# Nanobody variants against a YueH-like protein

The target is a YueH-like protein from Paenibacillaceae, possibly a single domain of it.

Target sequence: MNVTIIHAEMTQDPEKGYKGSVQFEVEGHKQPYEIILQLTSIRGTTWDYSLHFAKESGSEEQINAVEKAIEEDDDLFDDLIDAAAATLPEDEEA

Starting nanobody, numbered sequentially: QVQLQESGGGLVQPGGSLRLSCAASGTPSIGLYMGWYRQAPGKERELVASIRYRDTTNYAESVEGRFTISRDNVKNTLYLQMNSLKPEDTAMYYCRDIISGSWGQGTQVTVSS

Modelled complex:
């Protein structure tokens, strides 16, 4: 499954954790997607996600295939988190 | 800001083992992207091992099968288990929070007879 990142962002809240958004296309699919990524506990260890069409509704069969790929392919999921996390500010060495 | 402190380095004979630890503080480092790097004298700092959000790992070819990266998110600690050490593994080893870009101060590993 070949994905292309359209837009990515992530914000950090010291008490509420991390929340990210990635908009992406999948080669051969009718419509782009958006995944919302969340690490909801300041001590949590599991990323939650929700997947939906980014703009117009597309094929339900296709979005179900994307969801299955995200659940079964840890590298795909981690790549999506990476895209969002790369937008966070970096610490400066003092 | 994240603060990183490595420990566990030392002098060891070839074939021996060491376990490096990296304690993280200042920012919750839970489910994040972390790595171990090393730098030998006169060489560039190189990635040795990394671990991502769902525990997907990556290793430099020179250490695969001998080194194991892991973490304890409760203790907010990253580990590098180094087995079958060779003289070419001699280097300063650094822990890095890859998302923030922060580095630890390093811990020396020396493999010599």
């Amino acid at each position: 499954m070949n994905v292309t990142i359209i837009h990515a962002e992530m914000t950090q809240d010291p008490e509420k954790g991390y929340k990210g958004s990635v908009q992406f296309e999948v080669e051969g699919h009718k419509q782009p997607y958006e995944i919302i990524l969340q690490l909801t506990s300041i001590r949590g260890t599991t990323w939650d996600y929700s997947l939906h069409f980014a703009k117009e509704s597309g094929s339900e069969e296709q979005i179900n295939a994307v969801e299955k790929a995200i659940e079964e392919d840890d590298d795909l999921f981690d790549d999506l988190i990476d895209a969002a996390a790369a937008t966070l500010p970096e610490d400066e060495e003092a | 800001q994240v603060q990183l402190q490595e420990s566990g380095g030392g002098l060891v004979q070839p074939g021996g083992s060491l376990r490096l630890s990296c304690a993280a503080s200042g920012t919750p480092s839970i489910g994040l992207y972390m790595g171990w790097y090393r730098q030998a004298p006169g060489k560039e700092r190189e990635l040795v091992a990394s671990i991502r959000y769902r525990d997907t790992t990556n290793y430099a070819e020179s250490v695969e099968g001998r080194f194991t990266i892991s973490r304890d998110n409760v203790k907010n600690t990253l580990y590098l288990q180094m087995n079958s050490l060779k003289p070419e593994d001699t280097a300063m080893y650094y822990c890095r929070d890859i998302i923030s870009g922060s580095w630890g101060q390093g811990t020396q590993v020396t493999v010599s007879s």

All structures and binding outcomes here are computed predictions, not measurements.

## Y33R + Y53D

The binder's Tyr33 (CDR1) lay against the target's Asp82, while Tyr53 (CDR2) contacted Trp47, Asp78, Ile81 and Asp82. Replacing both was predicted to be harmless but no help, so the starting design stayed. In a shifted pose, Arg33 formed a salt bridge with Asp82, but Asp53 sat near the like-charged Asp78. Attraction and repulsion may have cancelled.

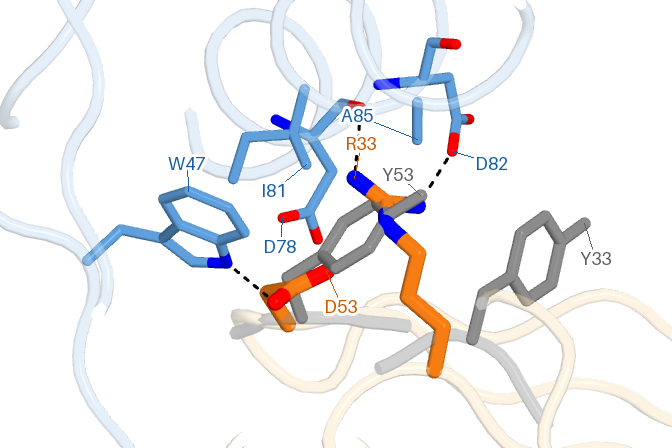
Y33R + Y53D near the target's Trp47, Asp78 and Asp82, with old side chains gray, new ones orange and target residues blue. Dashes in these pictures mark polar contacts in a single prediction; a bond that most other predictions lack is treated as absent in the text.

## I30F + S100T

Ile30 (CDR1) rested on the target's Gly44 and Thr45, and the backbone of Ser100 (CDR3) hydrogen-bonded to that of Asp91. Predicted affinity decreased. The variant could not be placed reliably, leaving no contacts to explain why.

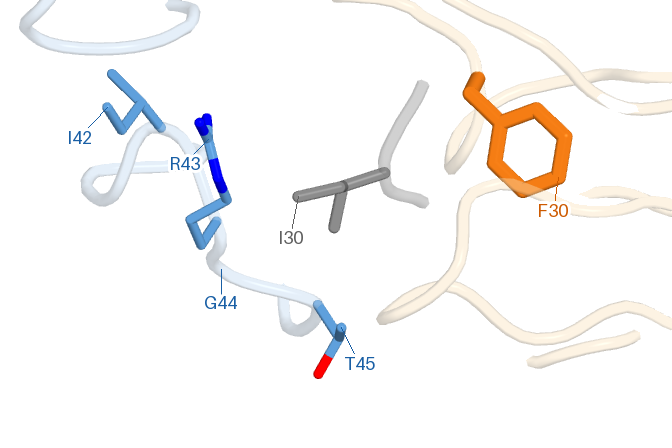
I30F, overlaid on the earlier pose, near the target's Gly44 and Thr45.

## I30L + R54F

Alongside Ile30, this variant changed Arg54 (CDR2), which formed a salt bridge with the target's Asp74, hydrogen-bonded to the Ile70 backbone and lay against Phe77. The pair was predicted to weaken binding, and the pose was uncertain. Phenylalanine cannot make arginine's polar side-chain bonds, a plausible but unisolated cause.

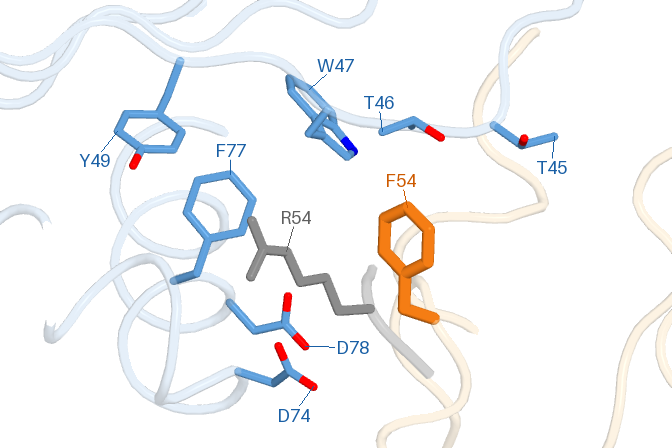
R54F, overlaid on the earlier pose, near the target's Asp74, Phe77 and Asp78.

## Y33W + S102L

Tyr33 touched the target's Asp82, and Ser102 (CDR3) hydrogen-bonded to Asp91. This variant came out behind in the prediction. No dependable pose emerged, though both replacements would put more hydrophobic groups beside acidic residues.

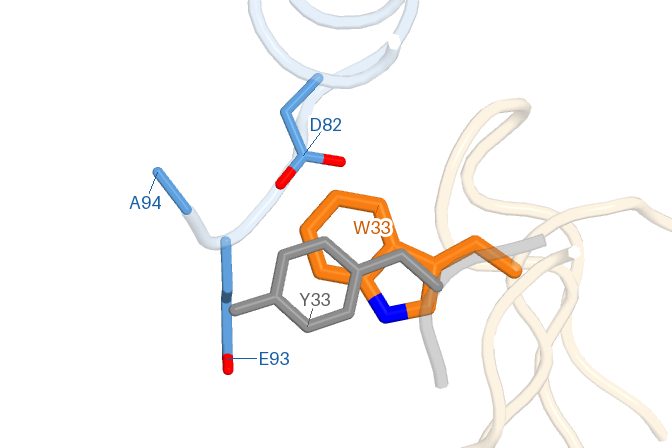
Y33W near the target's Asp82.

## Y33R + S100R

Tyr33 and Ser100 again started beside the target's Asp82 and Asp91, respectively. Predicted affinity increased, making this the best design so far. Arg33 formed a salt bridge with Asp82. Arg100 kept the backbone bond to Asp91, added a salt bridge to it and hydrogen-bonded to the Pro89 backbone. Positive charge probably suited these acidic patches, although neither replacement was tested alone.

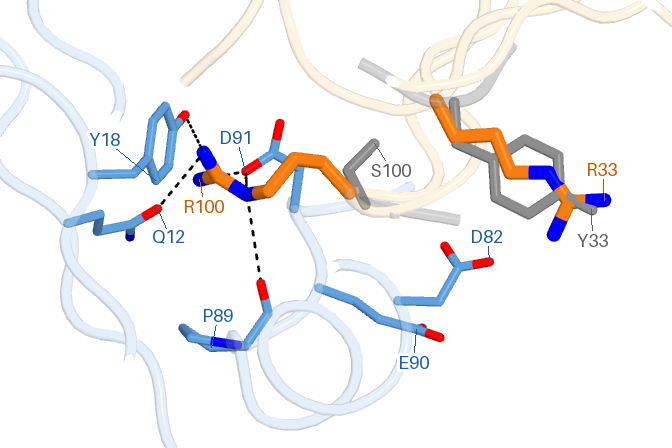
Y33R + S100R near the target's Asp82, Pro89 and Asp91.

## P28G + I30L

In CDR1, Pro28 lay against the target's Pro14, and Ile30 now only grazed Thr45. The replacements were predicted to be helpful together and were carried forward. Gly28 had no stable contact and Leu30 still just brushed Thr45, but their neighbors gained: Thr27 hydrogen-bonded to the target's Gln12, and Leu32 reached Trp47. Exchanging rigid proline for flexible glycine may have let the loop settle differently.

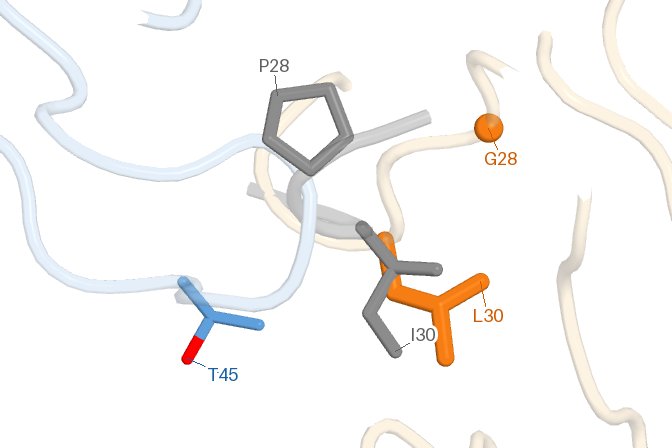
P28G + I30L near the target's Thr45, with the old binder overlaid on the new pose.

## G26L + R33K

Gly26 (CDR1) had no lasting contact, while Arg33 paired with the target's Asp82. The prediction put this variant behind, and it was dropped. Lys33 preserved the salt bridge and Leu26 found no partner, so the replaced residues' contacts explain little. Nearby, the binder's Thr27 and Gly31 lost backbone hydrogen bonds, perhaps reflecting a disturbed loop.

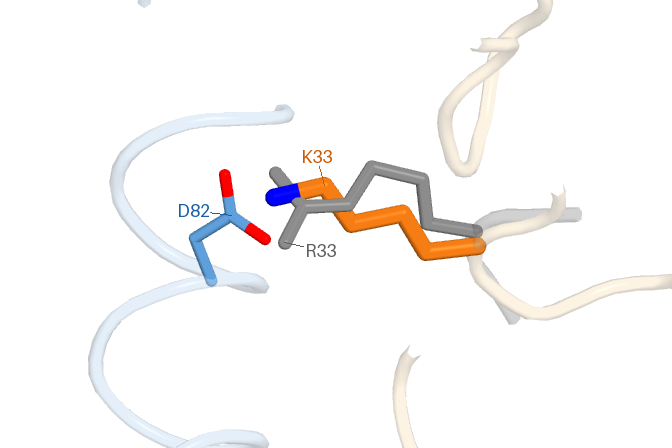
R33K near the target's Asp82.

## S29F + R100L

Ser29 (CDR1) lightly touched the target's Tyr18, Leu39, Ile42 and Gly44. Arg100 had its salt bridge with Asp91 and hydrogen bonds that included Gln12 and Tyr18. The pair was predicted to strengthen binding and became the best design so far.

Phe29 only skimmed Leu39 and Thr45, and Leu100 retained just the backbone bond to Asp91. The binder's Leu30, however, now nestled against Tyr18, Trp47 and Leu88, with a backbone hydrogen bond to Trp47. The benefit was probably indirect, through better seating of CDR1 on this hydrophobic patch.

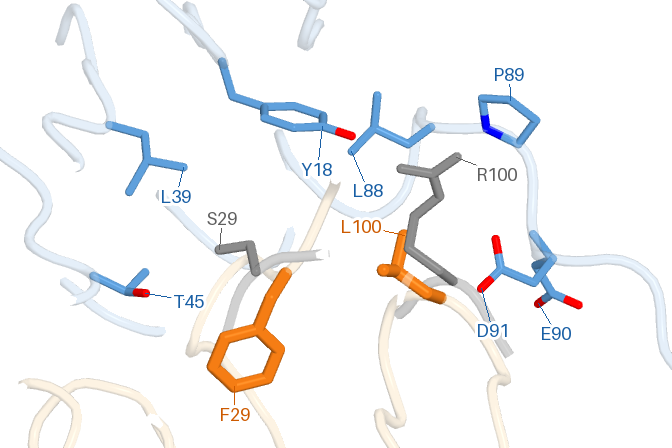
S29F + R100L near the target's Tyr18, Leu39, Thr45 and Asp91.

## F29S + L30I

Phe29 had marginal contact with the target's Leu39 and Thr45, whereas Leu30 was seated among Tyr18, Trp47 and Leu88. Predicted affinity decreased sharply. The pose shifted, Ser29 made only glancing contacts, and Ile30 lay against Thr45, away from the hydrophobic patch. Losing that seat likely mattered, but either replacement could have caused it.

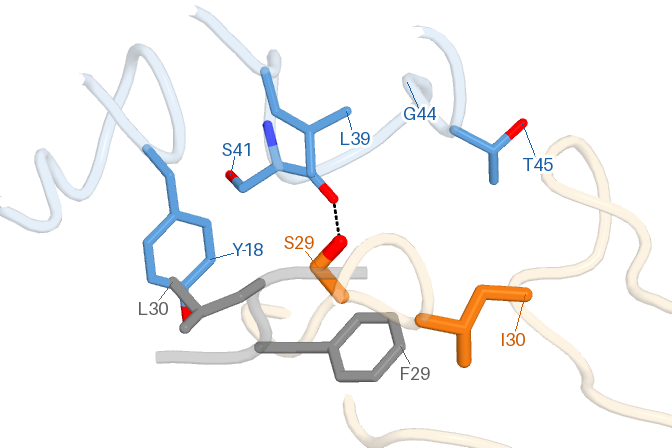
F29S + L30I near the target's Tyr18, Leu39 and Thr45, with the old binder overlaid on the new pose.

## D55G + L100R

Asp55 (CDR2) sat at the edge of contact with the target's Asp78, and Leu100 held Asp91 through its backbone. This variant came out ahead in the prediction, and both replacements were kept. Arg100 regained its salt bridge with Asp91 and hydrogen bond to Tyr18, while Gly55 stayed peripheral. Removing a negative charge and adding a positive one may both have suited this acidic surface.

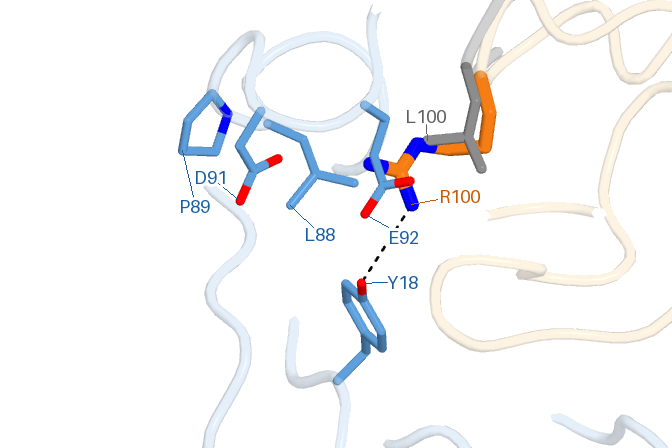
L100R near the target's Tyr18 and Asp91.

## T27S + L30I

Thr27 (CDR1) had no persistent contact, while Leu30 lay against the target's Tyr18 and Trp47. Predicted affinity was essentially unchanged, so the best design so far stood. Ile30 kept leucine's contacts and added Leu39, and the Ser27 backbone bonded to Tyr18, but Arg100 lost its salt bridge. Isoleucine could therefore occupy the patch, suggesting that losing Phe29 contributed to the drop with F29S + L30I, although the backgrounds differed.

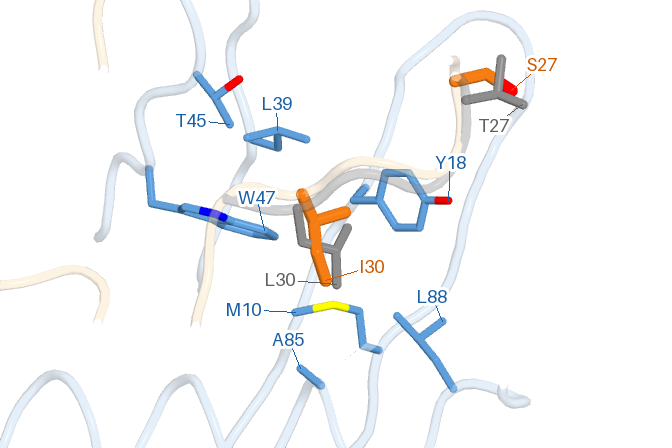
T27S + L30I near the target's Tyr18, Leu39 and Trp47.

## I99L + R100F

In CDR3, Ile99 rested on the target's Asp82 and Ala85, and Arg100 bonded to Tyr18 and Asp91. The pair was predicted to be very harmful. Leu99 only brushed Asp82, and Phe100 lay against Leu88 without arginine's polar bonds. Loosening both neighboring contacts probably cost more than the new hydrophobic one returned.

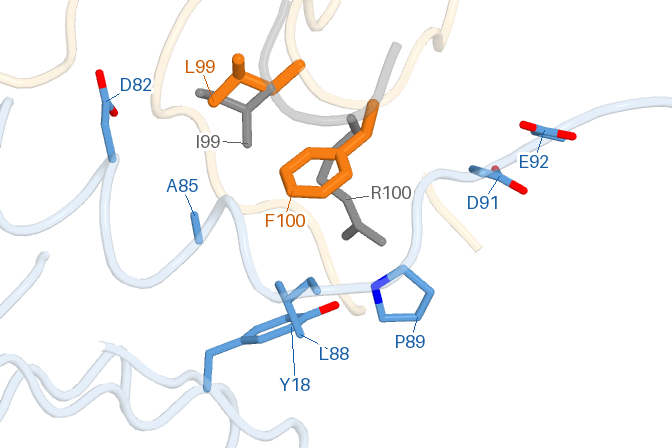
I99L + R100F near the target's Tyr18, Asp82, Ala85, Leu88 and Asp91.

## L32V + R33P

Leu32 (CDR1) contacted the target's Trp47 and Ile81, while Arg33 by now only lightly touched Asp82. Predicted affinity decreased greatly. The pose moved: Val32 met Tyr18 instead, Pro33 had no steady partner, and Leu30 lost its hold on Tyr18 and Trp47. Valine's shorter reach or proline's backbone constraint could have unseated the loop.

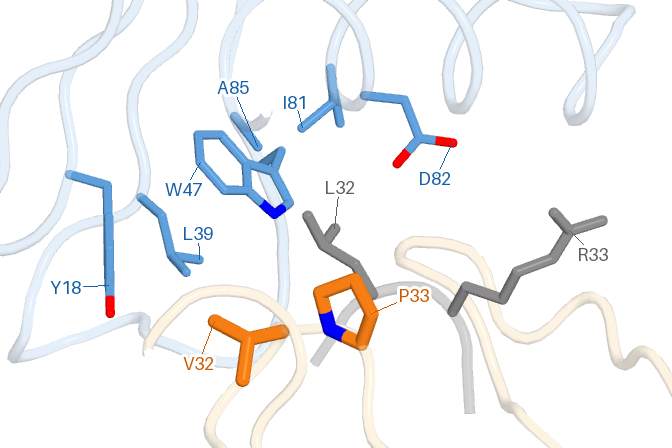
L32V + R33P near the target's Tyr18, Trp47, Ile81 and Asp82.

## G28P + L32Q

Gly28 grazed the target's Tyr18, and Leu32 lay against Trp47 and Ile81. This variant fell far behind in the prediction. Pro28 made closer contact with Tyr18, but Gln32 lost Trp47 and only skimmed Ile81, Asp82 and Ala85. A polar amide probably suited this hydrophobic spot poorly, though proline may also have stiffened the loop.

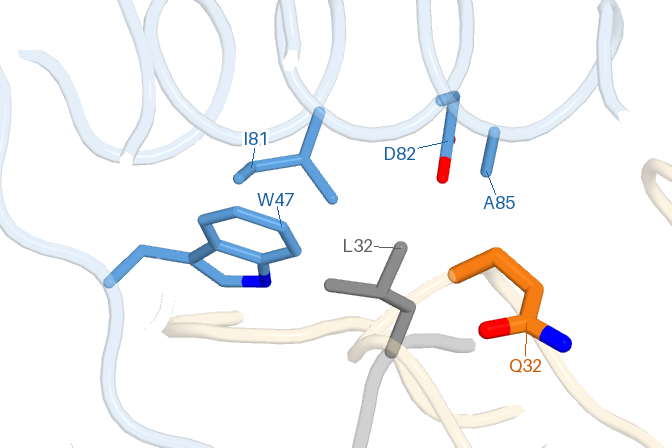
L32Q near the target's Trp47 and Ile81.

## R54Y + T56R

Arg54 engaged the target's Ile70, Asp74, Phe77 and Asp78, and Thr56 (CDR2) hydrogen-bonded to Asp75. The replacements were predicted to weaken binding substantially, and the model found no trustworthy pose. As with R54F, an aromatic ring removed the charge facing Asp74. An arginine at position 56 apparently did not compensate and may itself have fitted poorly.

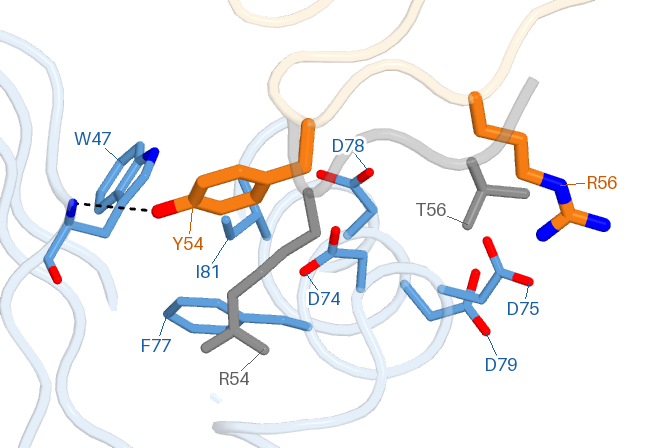
R54Y + T56R near the target's Asp74, Asp75, Phe77 and Asp78.

## I99S + R100L

Ile99 covered the target's Asp82 and Ala85, while Arg100 reached Tyr18 and Asp91. Predicted affinity decreased. Ser99 made no stable contact, and Leu100 offered only a backbone bond to Asp91. Leu100 had appeared in an earlier improvement, so the smaller residue at 99 is a reasonable suspect, but the lost salt bridge may have contributed too.

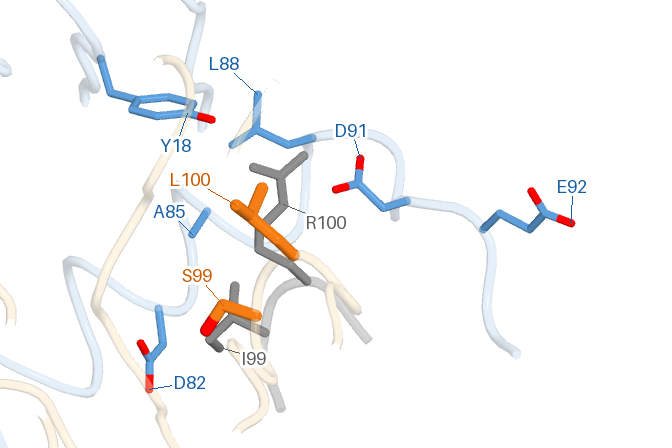
I99S + R100L near the target's Asp82, Ala85 and Asp91.

## L32Y + Y53K

Leu32 touched the target's Trp47 and Ile81. Tyr53 lay against Thr46, Trp47 and Phe77 and hydrogen-bonded to the Trp47 backbone. The prediction placed this variant far behind, with no reliable pose. Both replacements altered the fit around Trp47, where tyrosine at 32 may have been too bulky and lysine a poor substitute for a ring.

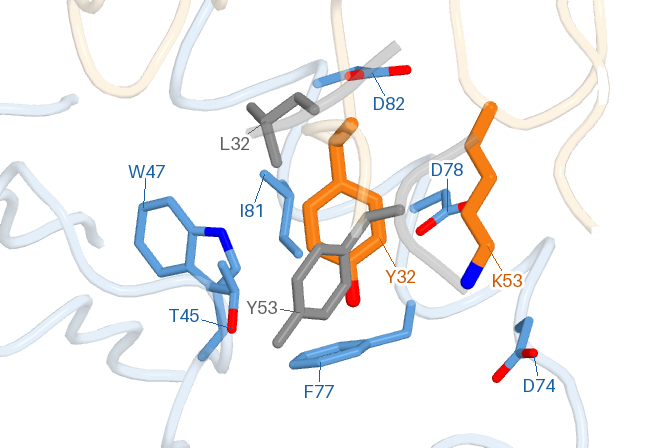
L32Y + Y53K near the target's Trp47, Phe77 and Ile81.

## The best design overall

The best design came from the D55G + L100R variant and differed from the start by P28G + S29F + I30L + Y33R + D55G + S100R. It came out far ahead of the starting design in the prediction, with a confidently modelled interface.

Final sequence: QVQLQESGGGLVQPGGSLRLSCAASGTGFLGLRMGWYRQAPGKERELVASIRYRGTTNYAESVEGRFTISRDNVKNTLYLQMNSLKPEDTAMYYCRDIIRGSWGQGTQVTVSS

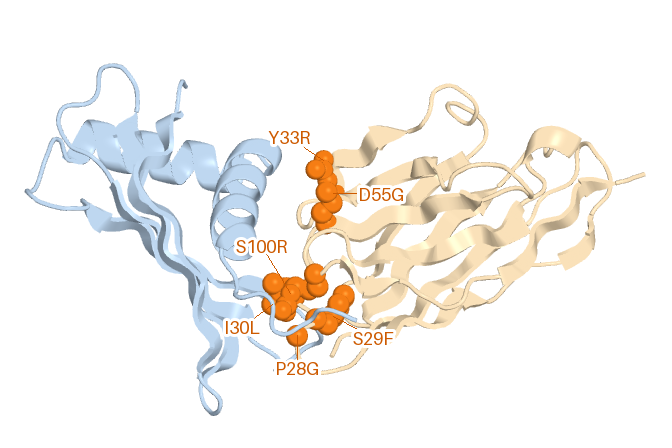
The final complex, with the target pale blue, the binder pale orange and side chains that differ from the start as orange spheres.

## What this target wants from a binder

Because replacements came in pairs, preferences at single positions remain inferences.

The predictions favor a close hydrophobic fit around the target's Tyr18, Trp47, Phe77 and Ile81. On the binder, that means leucine or isoleucine at 30, leucine at 32 and tyrosine at 53. Gly28 and Phe29 touch little themselves but may help seat CDR1. The framework residues Asn73 and Asn76 add hydrogen bonds to the target's Thr45.

They also favor positive charge facing the acidic residues. The binder's Arg52, never replaced, pairs with Asp75, Asp79 and Asp82, Arg54 with Asp74, and Arg100 with Asp91, although leucine at 100 was workable. Arg33 accompanied a predicted gain but ended with little direct contact. Thr56 supplies a hydrogen bond to Asp75, and Ile99 provides hydrophobic bulk against Asp82 and Ala85.

The predictions argue against aromatic residues at 54, shorter, polar or bulkier substitutes for Leu32, replacing Ile99, and prolines at 28 or 33. They also suggest keeping acidic side chains away from the target's Asp78. Above all, they favor changes that leave CDR1 seated on the hydrophobic patch while the arginines stay within reach of their acidic partners.